Mutating a nanobody against bacterial aspartate 1-decarboxylase

One valine on a loop of bacterial aspartate 1-decarboxylase offered this nanobody two kinds of contact: a nonpolar side chain to lean against and a backbone to hydrogen-bond with. Beside it lay an acidic helix and a short stretch of strand. All the structures and binding effects described here were computed, and none was measured.

Target sequence: MLIRVCMAKIHRATVTQAELNYVGSITIDEDLLDASGMKPFQYVNITNISNAVFWQTYIMPGKRGEGTICLNGPPARLFQKGDKIIILAEAWLEPSELKDLNPVVVFVDDRNKVTEVKKHKAISN

Starting nanobody: DVQLQESGGGLVQAGGSLRLSCAASGSFDSFFNVGWWRQAPGKEREFVARILVSGDIKLADSVKGRFTISIDSAENTLALQMNRLKPEDTAVYYCFAKRADDYWGQGTQVTVSS

Co-folded model of the target and the binder:
């Protein structure tokens, strides 16, 4: 039986742009992808802390070092520049694999620069 | 403020080996990207190898199969094992670590004689 788990999270990132007329996706600075382990075209859940909106879309890589977090296409109606969001990547695993799961939480500053990466253990004893 | 210091450089004959080490004044665990770059005289600094916080390793094509990158969390050191060295590997090697800012070591000279 597979269970759905959190494998990585980018906590309280700042939306830098919302582009209604672009192809639907979320553009994320490659440094944040490196820090979180999230991959281009991977689906992620996005929670808007500012208005409690939830959205799902796939990742497009953003230019490394620019701090870009851009919501493209239809989600541009639900997000605006300056909103604080949580970006969460999921994995599907067997419960026996939890011992090997080390979820990653990436913390960022207001420019979306990585300030801390915390690695957790899913199983603690 | 993080300081990085390389060691282990020197002169070696072609085909030989060297092991570079990098010590950090802070924990390497605080960075999401750590690695090695090199710069030959008159050339741009070029990528050699890096480890991401996920454990993902990347090596430049020119060093694949010859170089190995590793991190010792207990000793808080980043290492580059360089085998089957070639004269073209001659360069100053820089330790690199990244989070909000980029941090560079002062460099250590590696010279490979033919």

Numbering runs sequentially along each chain, with no antibody scheme. That valine was the target's V114. At the start, the binder's F32 in CDR1 lay between it and the helix residues D31, D34 and A35. In CDR2, L52 rested against target D34, while V53 met A35 and V117 and made a backbone hydrogen bond to K119. In CDR3, K98 formed a salt bridge with target D31, and the backbone of A100 bonded to that of V114. Every mutation below was made in the binder.

Trial 1 made F32W in CDR1, and the variant ranked worse than the starting design. Tryptophan kept the phenylalanine's contacts with target D31, D34, A35 and V114 and also reached V117, but the salt bridge from binder K98 to D31 disappeared. The larger ring may have shifted the neighbouring loop, gaining a nonpolar contact at the cost of a charge pair.

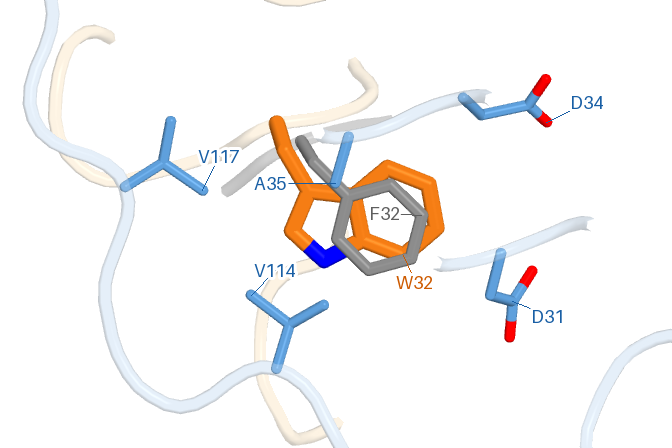
F32W with target D31, D34, A35, V114 and V117, showing the old side chain in gray, the new one in orange and target residues in blue. Dashes in these pictures mark polar contacts in a single prediction; a bond that most other predictions lack is treated as absent in the text.

Trial 2, A100G in CDR3, left the ranking about where it was. The hydrogen bond to target V114 survived, which made sense for a bond that uses only backbone atoms, and binder K98 settled against D31. The alanine's methyl group apparently contributed little. The starting design stayed in place.

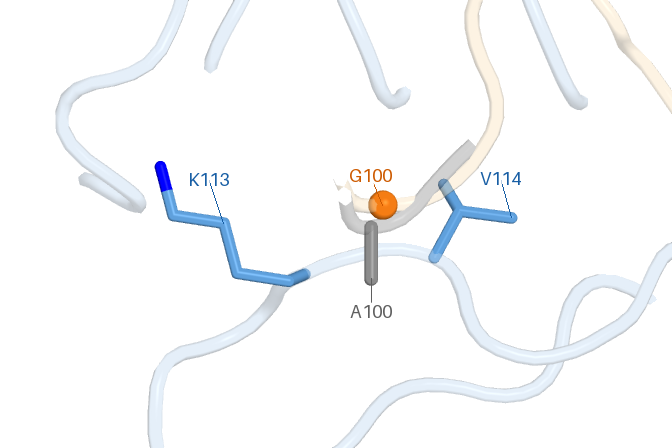
A100G beside target K113 and V114.

Trial 3 combined F32P, R99Y and A100L, and the predicted effect was strongly negative. The variant could not be placed reliably on the target, so there were no new contacts to read. Proline removed the ring that had bridged the target's helix and V114, and it also restricts the backbone. Either could have hurt, but so could the two CDR3 mutations.

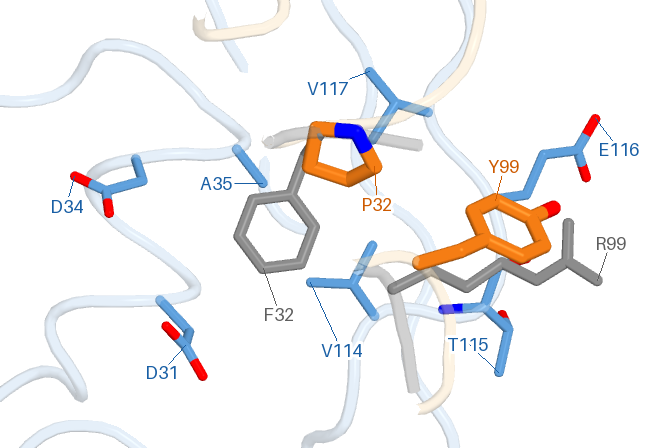
F32P and R99Y laid onto the earlier design's pose, with target D31, D34, A35 and V114 through V117.

Trial 4 tested L52E in CDR2, which was expected to give a much weaker binder. The leucine had rested against target D34, and with glutamate the model found no dependable binding arrangement. A likely reading is that the mutation removed a snug nonpolar contact while bringing one negative charge close to another.

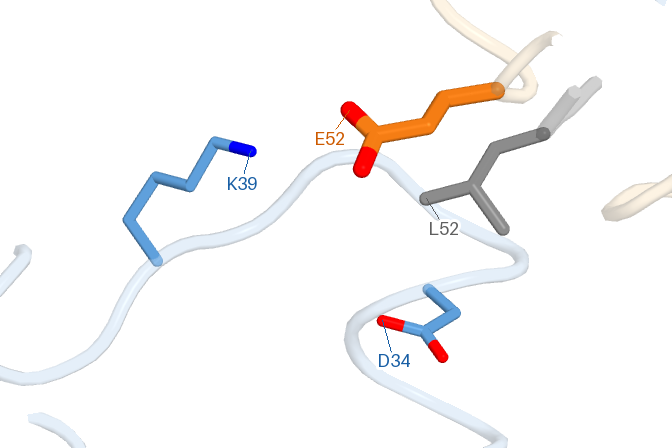
L52E near target D34 and K39.

In trial 5, A100R ranked about level with the starting design. Arginine kept the backbone bond to target V114, added a salt bridge to D109 and lay along K113, while binder K98 drew up against D31. A long, positive side chain looked well suited to that loop, and the contacts did not explain the flat result. The mutation was not kept at this point.

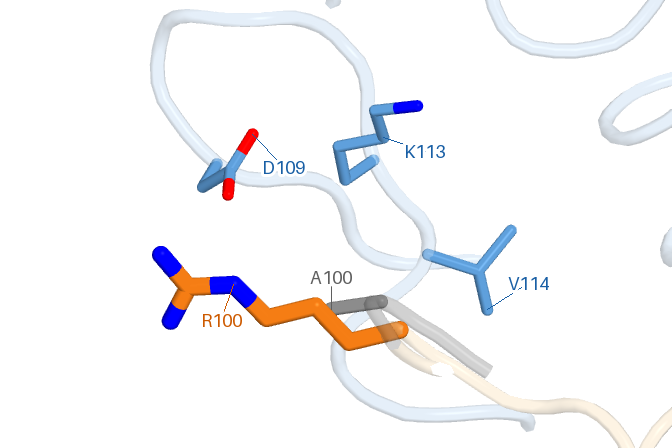
A100R with target D109, K113 and V114.

Trial 6 brought F32M, L52H and A100Q together and ranked far worse. No trustworthy complex emerged. Both nonpolar residues facing target D34 had changed at once, a flat ring becoming a flexible chain and a leucine becoming a polar ring. That might have loosened the hold on the helix, though the trial isolated none of the mutations.

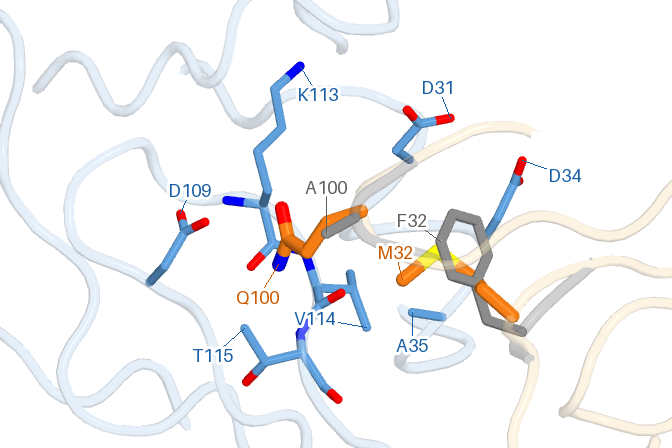
F32M and A100Q laid onto the earlier design's pose, with target D31, D34, A35, D109, K113, V114 and T115.

For trial 7, F32L, N33Y and A100L, the predicted effect was heavily negative. The binder's position was again too uncertain to interpret. Leucine kept position 32 nonpolar but lacked the ring's broad face, and tyrosine added bulk where binder N33 had only grazed target D34. Either was a possible cause, and A100L could not be excluded.

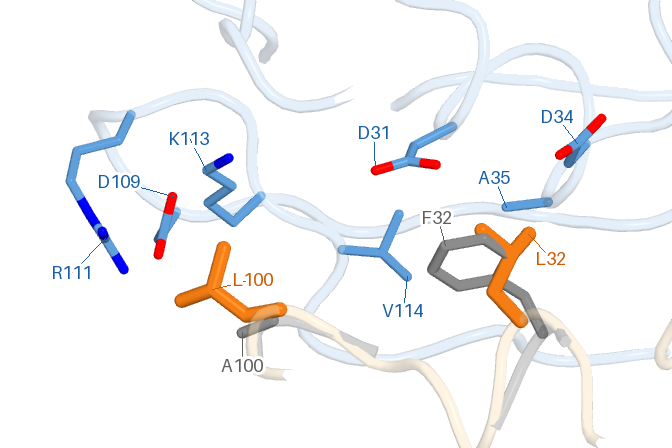
F32L and A100L laid onto the earlier design's pose, with target D31, D34, A35, D109, R111, K113 and V114.

Trial 8 made R99I in CDR3, and this variant was expected to be a stronger binder. The arginine had made only glancing contact with target V114, whereas isoleucine sat against both V114 and T115. Valine and threonine both offer methyl groups, so a compact, branched hydrocarbon probably fitted them better than a long charged chain did. This became the best design so far.

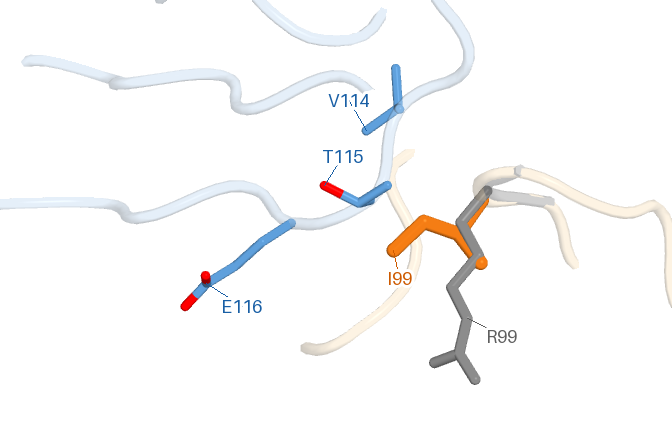
R99I next to target V114, T115 and E116.

Trial 9 returned to A100R, now alongside I99, and it ranked better. As before, arginine paired with target D109, lay against K113 and preserved the backbone bond to V114. Since its contacts matched those in trial 5, they could not account for the different result. Perhaps I99 steadied the loop enough for the salt bridge to count. Both R99I and A100R were carried forward.

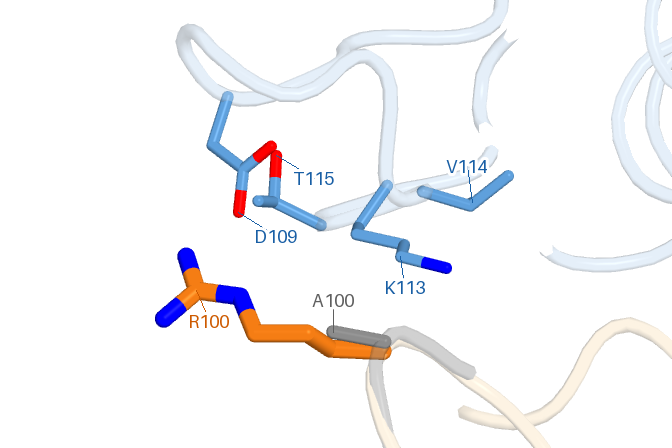
A100R with target D109, K113, V114 and T115.

Trial 10 introduced N33H, K98R and I99F, which together ranked far below the best design so far. The prediction did not settle on a credible complex. Arginine preserved the charge that K98 had offered target D31 but changed its reach and shape, while rings replaced the isoleucine beside V114 and T115 and the asparagine near D34. Crowding was plausible, but it could not be pinned on any one mutation.

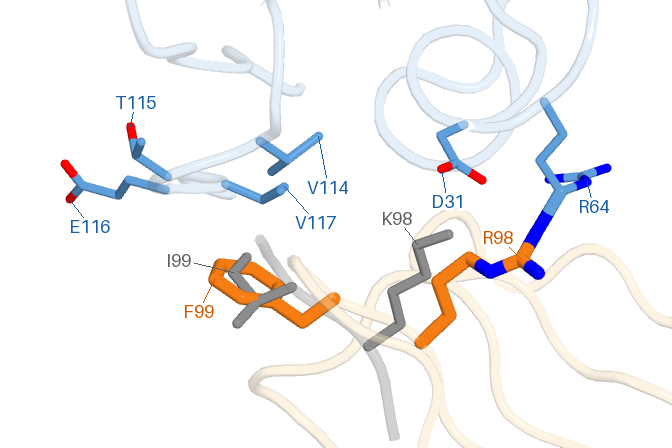
I99F and K98R with target D31, R64 and V114 through V117.

With D56E in trial 11, the predicted effect was neutral. In the best design so far, this CDR2 aspartate formed a salt bridge with target K39, and glutamate made the same bridge. A flexible lysine can presumably meet an acid of either length. D56 stayed.

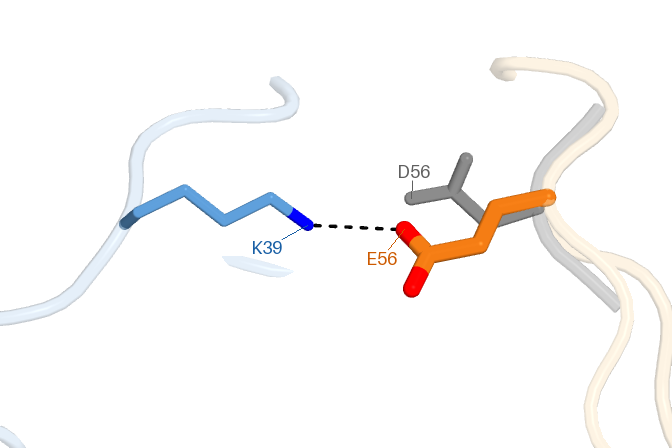
D56E opposite target K39.

Trial 12, L52A, ranked far worse. Alanine still touched target D34, and the binder gained other contacts there: N33 moved against it and made a hydrogen bond, and R50 formed a salt bridge. These evidently did not make up for the leucine. Read together with L52E, the result suggested that this position needed leucine's nonpolar bulk, and that charge repulsion was not the whole explanation in trial 4.

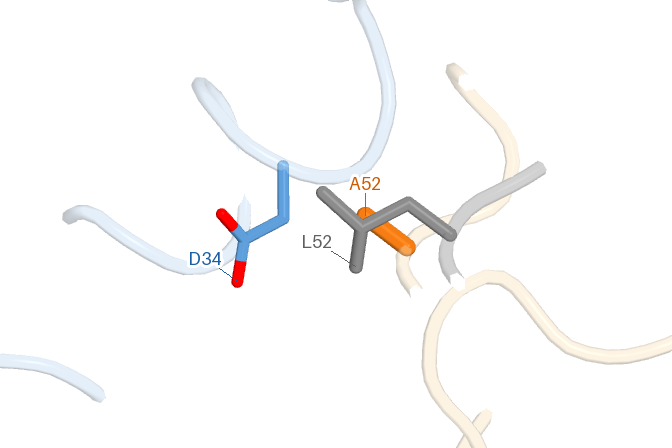
L52A beside target D34.

Trial 13 tried V53R in CDR2, and the predicted effect was negative. Arginine retained the backbone bond and contact with target K119 and added a hydrogen bond to the backbone of V117. However, it gave up the valine's close fit against A35 and V117. That small nonpolar patch seemed to favor a branched hydrocarbon, and a positive charge near K119 may also have been unwelcome.

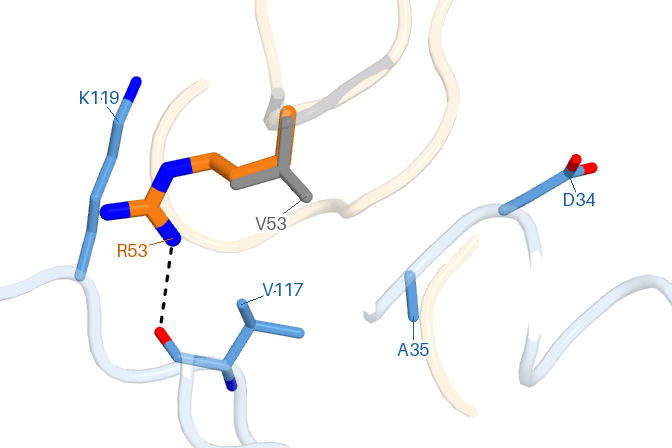
V53R with target D34, A35, V117 and K119.

Trial 14 made D102S in CDR3, with essentially no change in rank. Neither the aspartate nor the serine held a lasting contact with the target, so removing this charge probably had little to act on. The mutation was not kept.

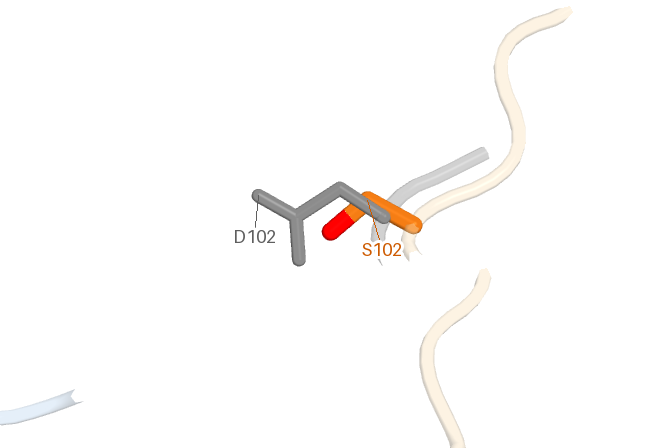
D102S, with no target residue close enough to be drawn.

Trial 15 combined V53I, S54I and D56E in CDR2, and the result was expected to be a stronger binder. I53 preserved the valine's contacts with target A35, V117 and K119, including the backbone bond. I54 reached target G37, where serine had made no consistent contact; glycine has no side chain, which leaves its backbone open for a nonpolar group to cover. E56 kept the bridge to K39. Because D56E alone had been neutral, the gain probably came from one or both isoleucines, though neither was tested separately. All three mutations were carried forward.

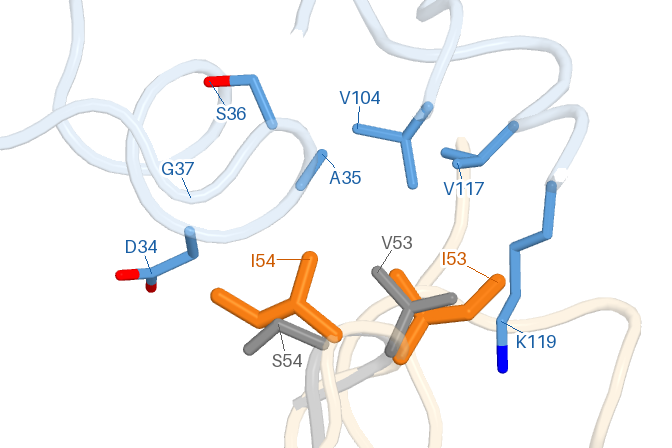
V53I and S54I with target D34 through G37, V104, V117 and K119.

Trial 16 made L52E, I54Q and I99Y, and it ranked far worse than the best design so far. E52 traded the contact with target D34 for a salt bridge to K39. Q54 stayed against G37 and bonded to the backbone of S36, while Y99 only brushed T115, E116 and V117, losing the isoleucine's fit against V114. Elsewhere, binder F32 left D31 and reached V117, and I53 slid from A35 and V117 to V104. The interface appeared to have shifted, with new polar bonds failing to replace the lost packing. L52E was a suspect, given trial 4, but the other mutations may have contributed.

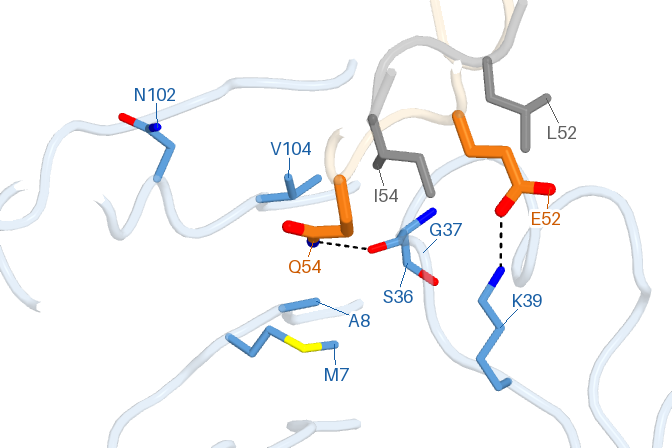
I54Q and L52E with target M7, A8, S36, G37, K39, N102 and V104.

The best design overall was the one from trial 15, carrying V53I, S54I, D56E, R99I and A100R. It ranked far better than the start, and its interface was predicted with confidence.

Final nanobody: DVQLQESGGGLVQAGGSLRLSCAASGSFDSFFNVGWWRQAPGKEREFVARILIIGEIKLADSVKGRFTISIDSAENTLALQMNRLKPEDTAVYYCFAKIRDDYWGQGTQVTVSS

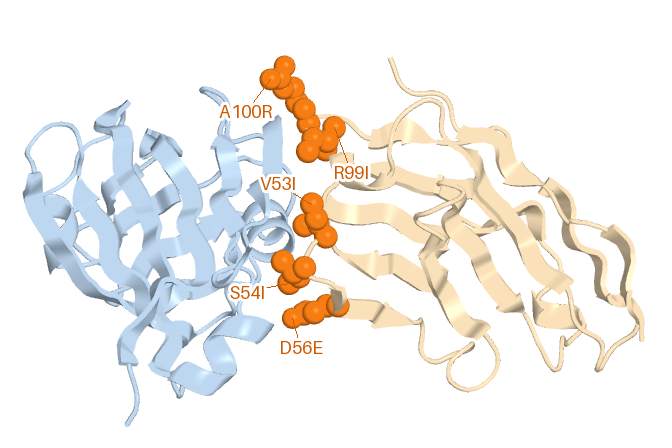
The whole final complex, with the target in pale blue, the binder in pale orange and side chains that differ from the start as orange spheres.

For this target, the predictions favored a nonpolar centre with charge pairs around it. In the binder, that meant phenylalanine at 32 between the target's helix and V114, leucine at 52 against D34, and isoleucine at 99 against V114 and T115. Position 53 suited valine or isoleucine over A35 and V117, and isoleucine at 54 covered G37 as part of a favorable combination. Around these, lysine at 98 paired with target D31, either acid at 56 paired with K39, and arginine at 100 reached D109, helping only once I99 was present. Backbone bonds from 53 to K119 and from 100 to V114 completed the interface.

The predictions argued against enlarging the ring at 32, shrinking or acidifying 52, and putting arginine at 53. Smaller residues at 32 and aromatics at 99 appeared only in poorly ranked combinations, so they remained suspect without being individually tested. Above all, the modelled site did not reward extra hydrogen bonds or salt bridges when they came at the expense of a well-fitted nonpolar side chain.